The target was a TetR-like C-terminal domain-containing protein from Actinomycetes: MADRIGYDGLTMSRVADVLGVRTPSLYKHVSSLEDLGSRLATLTLLQLDTEVGRAVQGRADRDALLAASWAMREYVASHPGRYSATLRVGLGGRGTAEQAAAAGLLRTFGAILRGYDLSPTATVHALRMLRSAIHGFCSLAAAGSFRLGGDVDEDFTWMLDFIDAGLRNDAPPRSGPASS

The starting binder was a 125-residue nanobody (VHH): QVQLVETGGGLVQAGGSLRLSCAASGRTSSIKVMAWFRQAPGTEREFVALITRRGVTIYADSVKGRFVISRDNDKNMAYLQMNSLKSEDTAIYYCGAATSLRAIIFLRPEDFDYWGQGTQVTVSS

Folding the sequences together gives this model.
């Protein structure tokens, strides 16, 4: 009984909480949980794209990379519920609006990476690496998993400096100084 | 604060086309979403299409493939190209604007902050 039906009901309640509405009002205006999840993901991706785009105005290269990544981290910390909507399984069955919003955010990060003069193949690798690194850092930080002490903000910047240094080389990353 | 004015309504034969325009004026920089809703006599205002400032669109199932919404942010205009019109498309068409992207979640009139006066579209058989 805690199977799909109970899970779907709990998911709907969590979506209602994220949106600040009562659960019965959700059913009045949406045809399915999948559709609602897709619209919530669309909202989140559009807001992320706006915040990242604002953060990178007038910046290039390392400065743009750091500004974009910090803007994403701050957004996720402020809106973890709606951010989780973007982590849904696969692209199959997602609405056209969600796919367009995702492409927009990807294009914004692609523009940030253009200063590194990467090949098309390397650009795809870099986008996936950057998404994975930021997501993993934010998720572990939110879960309270960084227990070694020290300054988590410095750790985030260190990670981004490592990525920046790696991206400025045409070859796979090798040992080199991280700059701050 | 924001004023919306629709133009382009009229009488058209079934199978025909019309293009609606919505001009926004005032504090237009606050507008995140522009949308078209329609209302036939004896019904509630129903969602037709919306477009965000970044060009992301959502359509009602009843108009998908026949209607195309577009937006010119520099001119503060939204357009609704209506093709393959049917008699059930007969309604007063309202332009709406929302200052929050949350308007894309429920597609309901209550989430839109500004409205035009409406323009009549009549599709004859």
């Amino acid at each position: 009984m805690a199977d799909r039906i109970g899970y779907d009901g709990l998911t709907m309640s969590r979506v209602a909480d994220v949106l600040g509405v009562r659960t019965p009002s959700l059913y009045k205006h949406v045809s399915s949980l999948e559709d609602l999840g897709s619209r919530l993901a669309t909202l989140t991706l559009l807001q992320l794209d706006t915040e990242v785009g604002r953060a990178v105005q007038g910046r290039a290269d390392r400065d743009a990379l750091l500004a974009a990544s910090w803007a994403m981290r701050e957004y996720v910390a402020s809106h973890p519920g709606r951010y989780s909507a973007t982590l849904r399984v696969g692209l199959g069955g997602r609405g056209t609006a969600e796919q367009a919003a995702a492409a927009g955010l990807l294009r914004t990060f692609g523009a940030i990476l253009r200063g590194y003069d990467l090949s098309p193949t390397a650009t795809v690798h870099a986008l996936r690496m950057l998404r994975s690194a930021i997501h993993g850092f934010c998720s572990l930080a939110a879960a309270g998993s960084f227990r070694l002490g020290g300054d988590v903000d410095e750790d985030f910047t260190w990670m981004l400096d490592f990525i920046d240094a790696g991206l400025r080389n045409d070859a796979p990353p090798r040992s080199g100084p991280a700059s701050s | 604060q924001v004023q919306l004015v629709e133009t382009g309504g009229g009488l058209v034969q079934a199978g025909g086309s019309l293009r609606l325009s919505c001009a926004a004026s005032g504090r237009t920089s606050s507008i995140k979403v522009m949308a078209w809703f329609r209302q036939a006599p004896g019904t509630e205002r129903e969602f037709v299409a919306l477009i965000t400032r970044r060009g992301v669109t959502i359509y009602a199932d009843s108009v998908k493939g026949r209607f195309v919404i577009s937006r010119d942010n520099d001119k503060n205009m939204a357009y609704l190209q209506m093709n393959s019109l049917k008699s059930e498309d007969t309604a007063i068409y309202y332009c709406g604007a929302a200052t929050s992207l949350r308007a894309i979640i429920f597609l309901r009139p209550e989430d839109f902050d500004y409205w035009g006066q409406g323009t009549q579209v009549t599709v004859s058989s």

The site was largely helical. From the binder's CDR2 loop, R54, V56 and I58 met target L46, D49, A97, A100 and A101. Its CDR3 loop covered the target stretch from R39 to L46 and reached target L19, V21, L26 and H29. Residues are numbered sequentially along each chain, not by an antibody scheme. All structures and outcomes were computed rather than measured, so every effect on binding is a prediction. Each candidate was made from, and compared with, the best design so far, termed the reference.

The first candidate combined three CDR3 replacements, I105L, L107W and R108I. Binder I105 had lain against target L19, R39, L40 and L43, with a backbone hydrogen bond to R39, while binder L107 touched target R39 and binder R108 touched target H29. When these replacements were introduced, predicted binding improved, and the candidate became the reference. L105 kept the hydrogen bond but left target L19, and W107 and I108 kept their predecessors' partners. Binder F106 gained target V30, and binder V56 lost target A101. A better nonpolar fit was plausible, but no single replacement could be credited.

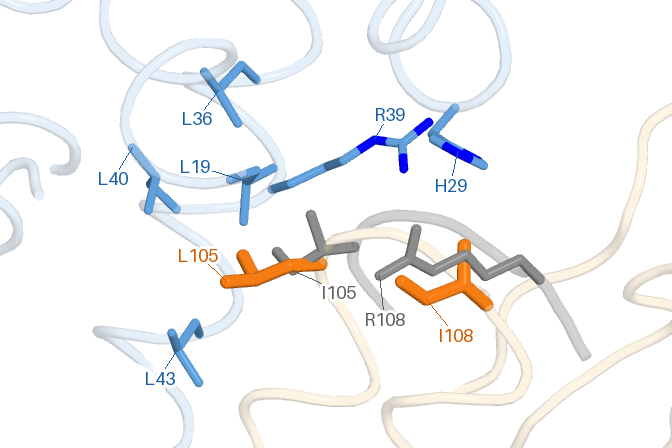
I105L and R108I with target L19, H29, R39, L40 and L43, showing old side chains in gray, new ones in orange and target residues in blue. Dashes in these pictures mark polar contacts in a single prediction; only those that persist from model to model count as bonds in the text.

The next candidate carried I58K, L101I and W107S. In the reference, I58 touched target A97, L101 touched target L46 and Q47, and W107 rested on target R39. The models suggested that this set may render the binder far less potent at binding. No reliable bound arrangement emerged. A charge at a nonpolar contact, altered branching and the loss of an aromatic ring could each have contributed.

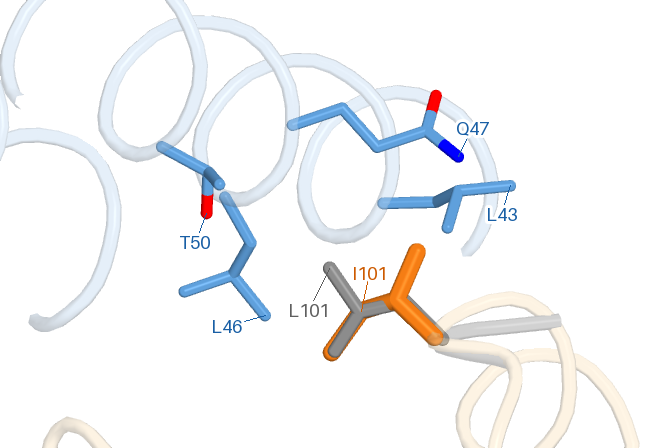
L101I, overlaid on the earlier design's pose, with target L43, L46, Q47 and T50.

I58W, I104D and I108Q replaced three isoleucines, the first touching target A97, the second target T42 and L43, and the third target H29. Our calculations indicated that the combination strongly disfavored complex formation. The binder could not be placed with confidence. Burying an aspartate against target L43 would probably be costly, although the bulky tryptophan or polar glutamine might also have been responsible.

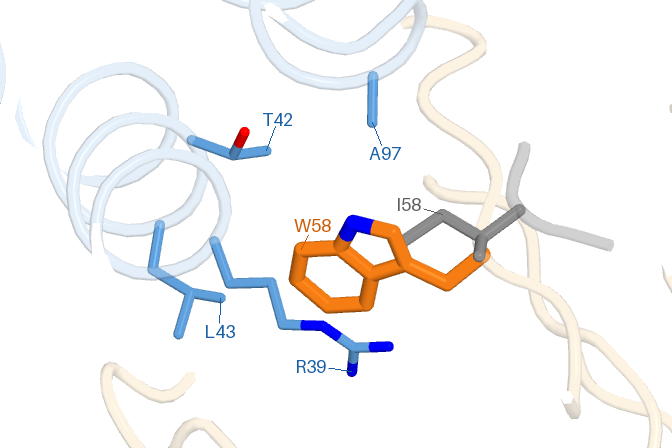
I58W with target R39, T42, L43 and A97.

V56D changed the CDR2 valine that sat against target L46, A97 and A100. With this replacement in the reference, predicted binding was greatly weakened. The model settled on no dependable pose. Leucine and alanine side chains offer a carboxylate neither a countercharge nor hydrogen bonds, so the aspartate probably could not make up for the water it would have to shed.

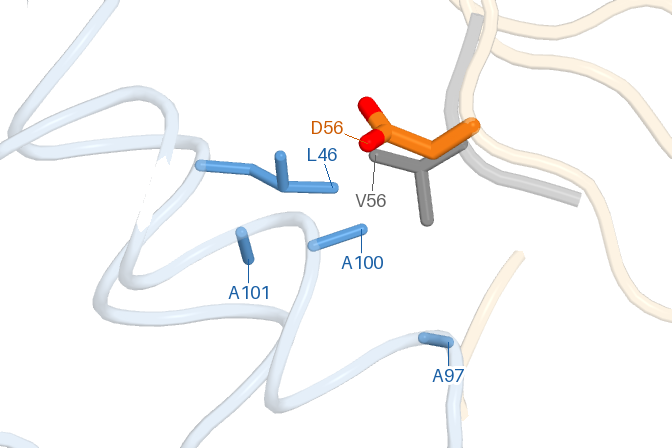
V56D with target L46, A97, A100 and A101.

Another candidate combined L105I, W107M and I108L. Binder L105 had contacted target R39, L40 and L43, while binder W107 and I108 contacted target R39 and H29, respectively. The replacements were predicted to leave the binder much less potent at binding. The restored I105 regained target L19, L108 stayed on target H29, and binder V56 recovered target A101, but M107 only grazed target R39. Losing the broad tryptophan ring against that arginine was a possible cause, though it was not tested alone.

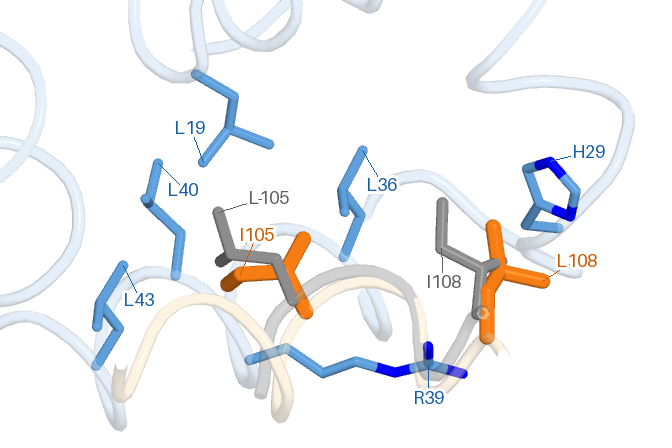
L105I and I108L with target L19, H29, R39, L40 and L43.

T52L enlarged a CDR2 threonine that made only marginal contact with target L46. The calculations indicated that it strongly disfavored complex formation. L52 did pack against target L46, so the contacts alone did not explain the loss. The longer side chain may have been hard to accommodate where a compact, β-branched one had been.

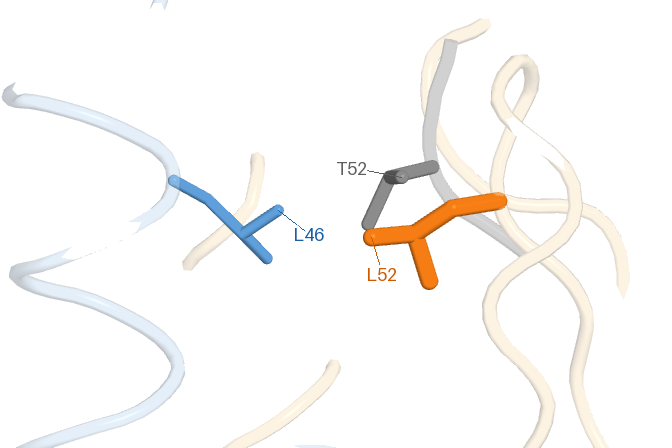
T52L with target L46.

R54A removed the CDR2 arginine that formed a salt bridge with target D49. When it was introduced, modelled binding improved, and the candidate became the reference. A54 only brushed target L46, while binder V56 regained target A101. A salt bridge can return little once the costs of desolvating and ordering a long side chain are paid, and the alanine may have let CDR2 settle better on the nonpolar patch.

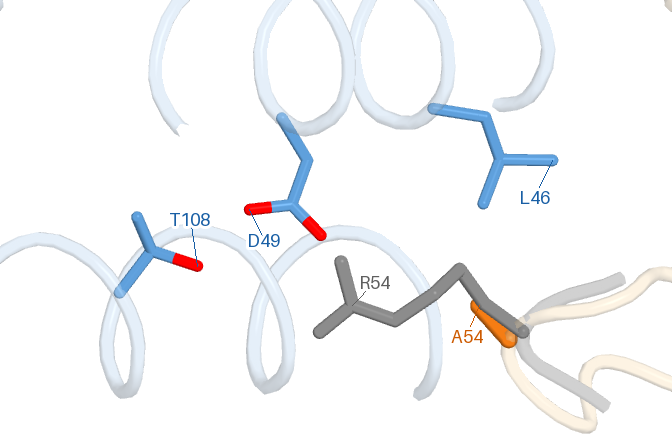
R54A with target L46, D49 and T108.

L105H altered the leucine that lay against target R39, L40 and L43 and made a backbone hydrogen bond to R39. According to the models, it may render the binder far less potent at binding. No trustworthy complex was obtained. This spot had accommodated both leucine and isoleucine in the models, and a flat, polar imidazole probably suited the two target leucines poorly.

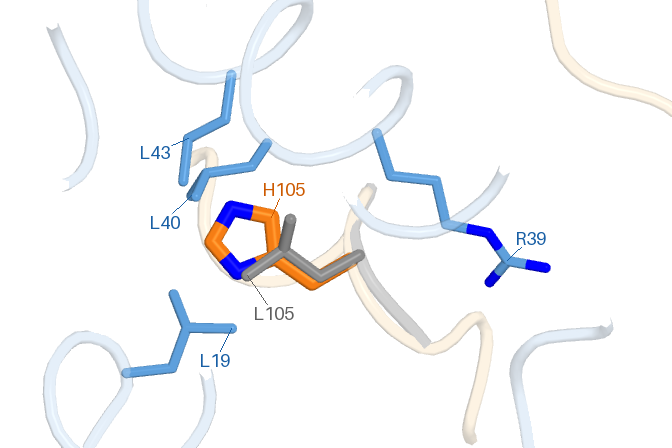
L105H, overlaid on the earlier design's pose, with target L19, R39, L40 and L43.

V56Y put an aromatic residue in place of the valine, which now touched target L46, A97, A100 and A101. Our calculations indicated that complex formation was strongly disfavored. The binder's position on the target was left uncertain. Because alanines let a partner approach close to the helix backbone, there was probably too little room for a tyrosine ring.

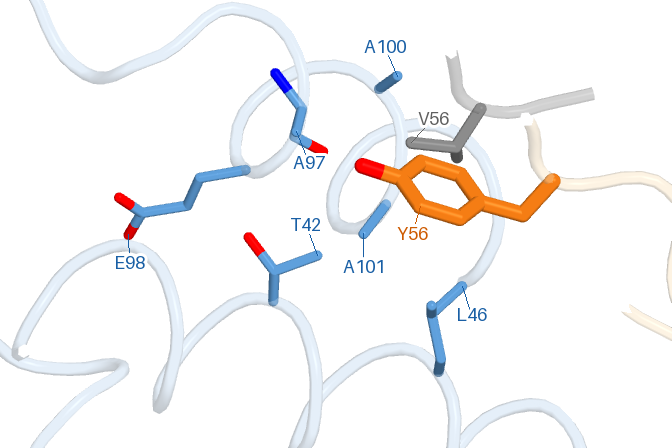
V56Y with target T42, L46, A97, E98, A100 and A101.

V56L added one carbon to the same side chain, facing the same target leucine and alanines. When it entered the reference, predicted binding was weakened, though less severely than with aspartate or tyrosine. L56 retained the valine's partners and also reached target T42. Together, the three replacements suggested that this position needed a side chain both nonpolar and small.

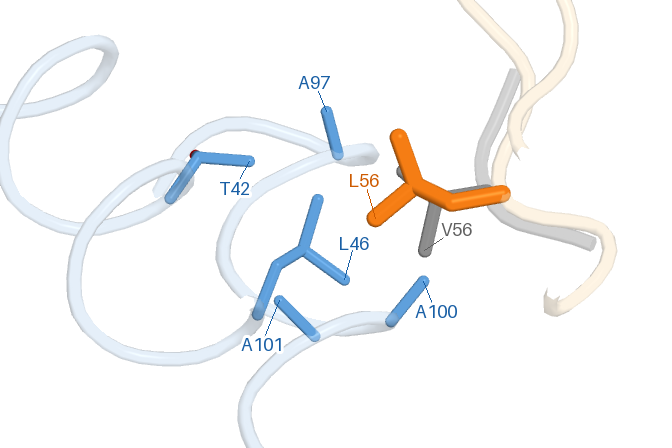
V56L with target T42, L46, A97, A100 and A101.

T57Y changed the neighboring threonine, which scarcely reached target A97. It was predicted to leave the binder about equally potent at binding, and it was not carried forward. Y57 made similarly faint contact with target A97. The side chain probably pointed away from the interface, where extra bulk would matter little.

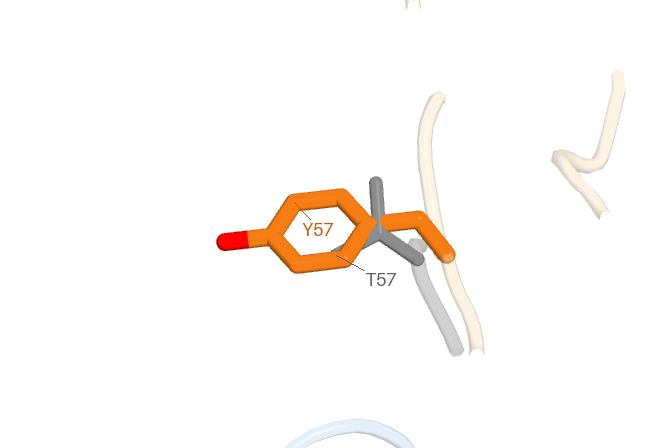
T57Y, with no target residue near enough to be drawn.

F106R replaced the CDR3 phenylalanine that rested on target L26 and H29. The calculations indicated that it disfavored complex formation. R106 held on to target H29 but lost target L26. A charged guanidinium group can lie against a histidine, but it was probably a poor substitute for a phenyl ring beside leucine.

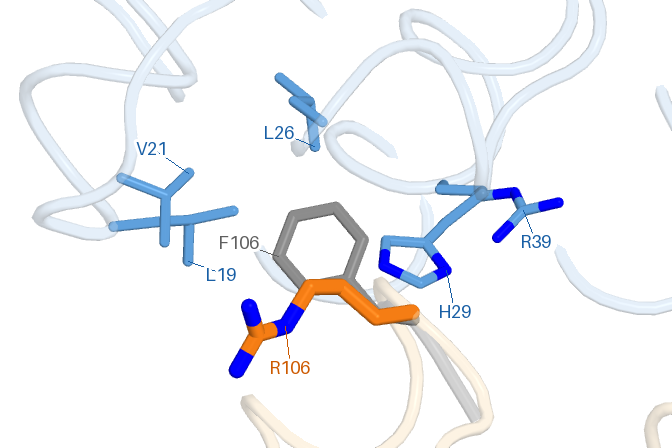
F106R with target L19, V21, L26, H29 and R39.

L101A, R102L and I108N were made together. L101 had packed against target L46 and Q47, whereas R102 and I108 only skimmed target L43 and H29, respectively, in this reference. When the three were introduced, computed binding weakened sharply. L102 packed against target L43 and N108 formed a hydrogen bond with target H29, but A101 made only slight contact with target L43 and Q47. The lost leucine packing may have outweighed the gains, although the effects could not be separated.

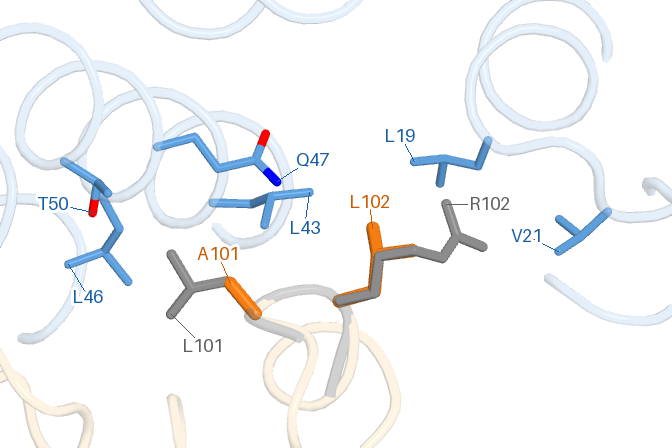
L101A and R102L with target L19, V21, L43, L46, Q47 and T50.

A further candidate carried R102Q, W107Y and I108H. Of the original residues, W107 lay against target R39, while R102 and I108 were at the edge of contact with target L43 and H29. The models suggested that this set may make the binder far less potent at binding. Q102 still barely reached target L43, Y107 stayed on target R39, and H108 packed against target H29, so the contacts gave no clear explanation. Every candidate that replaced W107 fared much worse, but each also carried other replacements.

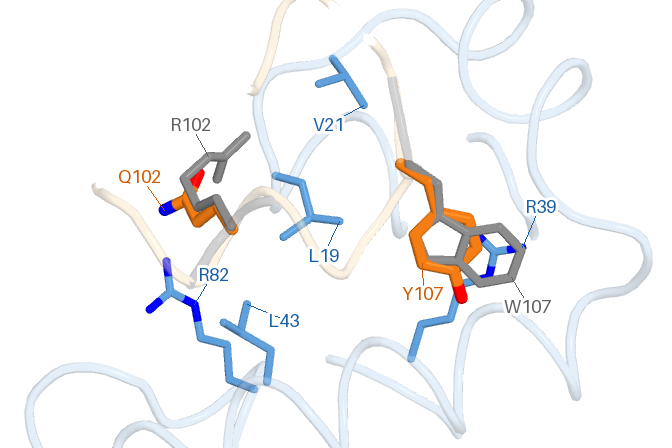
W107Y and R102Q with target L19, V21, R39, L43 and R82.

R102E reversed the charge of an arginine that lightly touched target L43 and, in the starting design, had lain near target R82. Our calculations indicated that it favored complex formation, and the candidate became the reference. E102 packed against target L43 and formed a salt bridge with target R82, and another salt bridge appeared between binder D111 and target R22. The gain probably came from turning repulsion into attraction beside a positively charged part of the target.

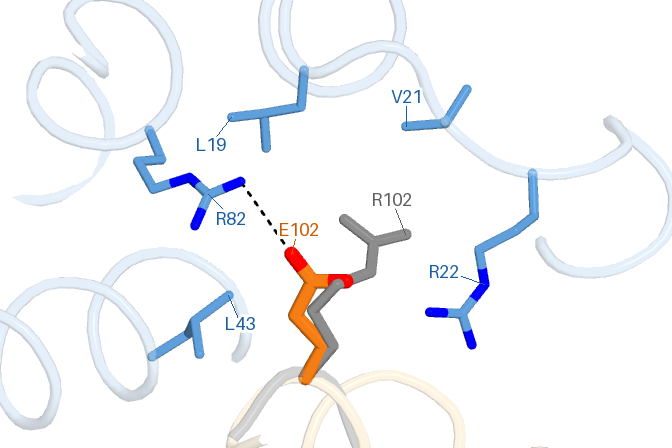
R102E with target L19, V21, R22, L43 and R82.

T52V exchanged a hydroxyl for a methyl group on the threonine, which by now packed against target L46. When it was introduced, predicted binding was essentially unchanged, and the reference was retained. V52 made the same contact. Since valine shares the branched shape of threonine and leucine does not, size and shape seemed to matter more here than polarity.

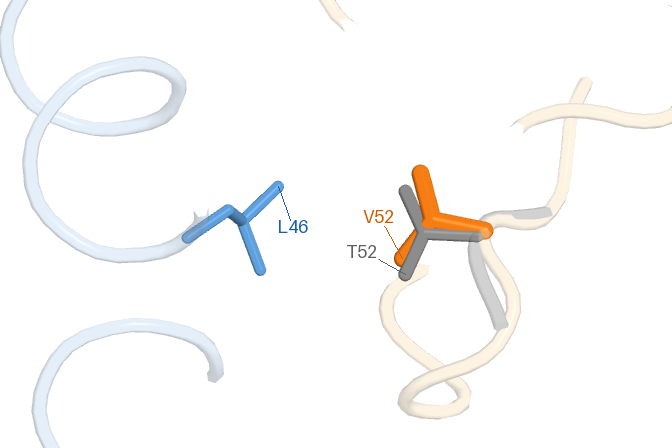
T52V with target L46.

I108F placed an aromatic ring where isoleucine lay against target H29. It was predicted to render the binder less potent at binding. F108 touched target L19 and H29, and binder F106 gained contacts with target V15 and L19 and a backbone hydrogen bond to target H29. However, the salt bridge from binder D111 to target R22 disappeared. The larger ring may have shifted CDR3 at a cost that the added contacts did not repay.

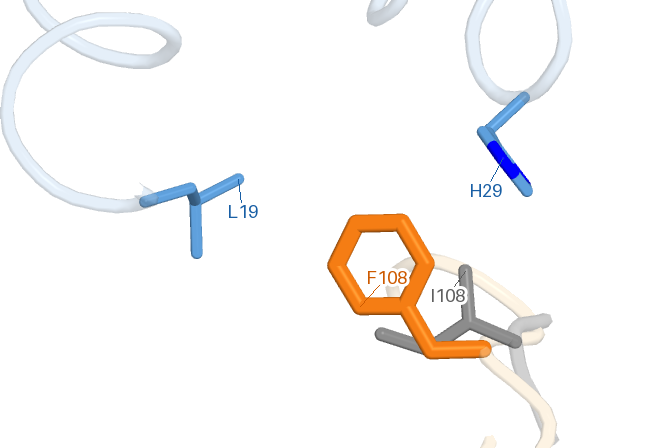
I108F, with the earlier binder overlaid on the new pose, beside target L19 and H29.

The best design carried R54A, R102E, I105L, L107W and R108I. It was predicted to bind far better than the starting nanobody, and its interface was modelled with confidence. Its sequence was: QVQLVETGGGLVQAGGSLRLSCAASGRTSSIKVMAWFRQAPGTEREFVALITRAGVTIYADSVKGRFVISRDNDKNMAYLQMNSLKSEDTAIYYCGAATSLEAILFWIPEDFDYWGQGTQVTVSS

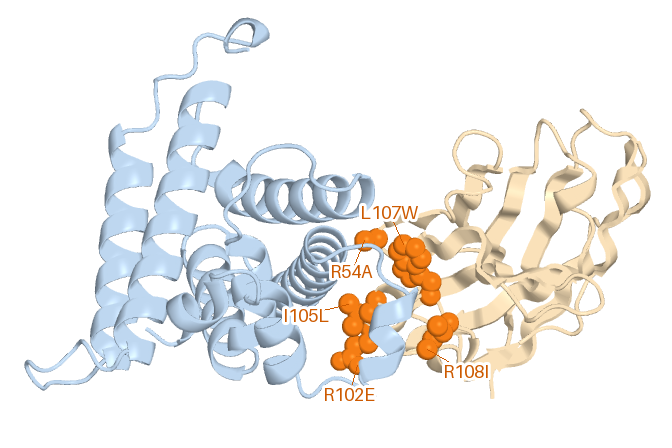
The whole final complex, with the target in pale blue, the binder in pale orange and side chains that differ from the start as orange spheres.

Overall, the predictions favored a closely fitted nonpolar surface on the target's helices, supported by acidic residues facing its arginines. In CDR2, they favored a small nonpolar valine at 56 against target L46, A97 and A100, a compact threonine or valine at 52, and alanine over arginine at 54, with binder I58 retained against target A97. In CDR3, aliphatic L101, I104 and L105 covered the target from R39 to Q47, aromatic F106 lay among target R22, L26, Y27, H29 and V30, and W107 and I108 met target R39 and H29. Binder E102 and D111 paired with target R82 and R22, respectively. The preferences at binder positions 58, 101, 104 and 107 rested only on combined replacements and were less certain.

The predictions argued against charge or extra bulk at binder position 56, leucine at 52, histidine at 105, arginine at 102 or 106, and phenylalanine at 108. They favored side chains matched to the local space and charge over those that merely touched more of the target.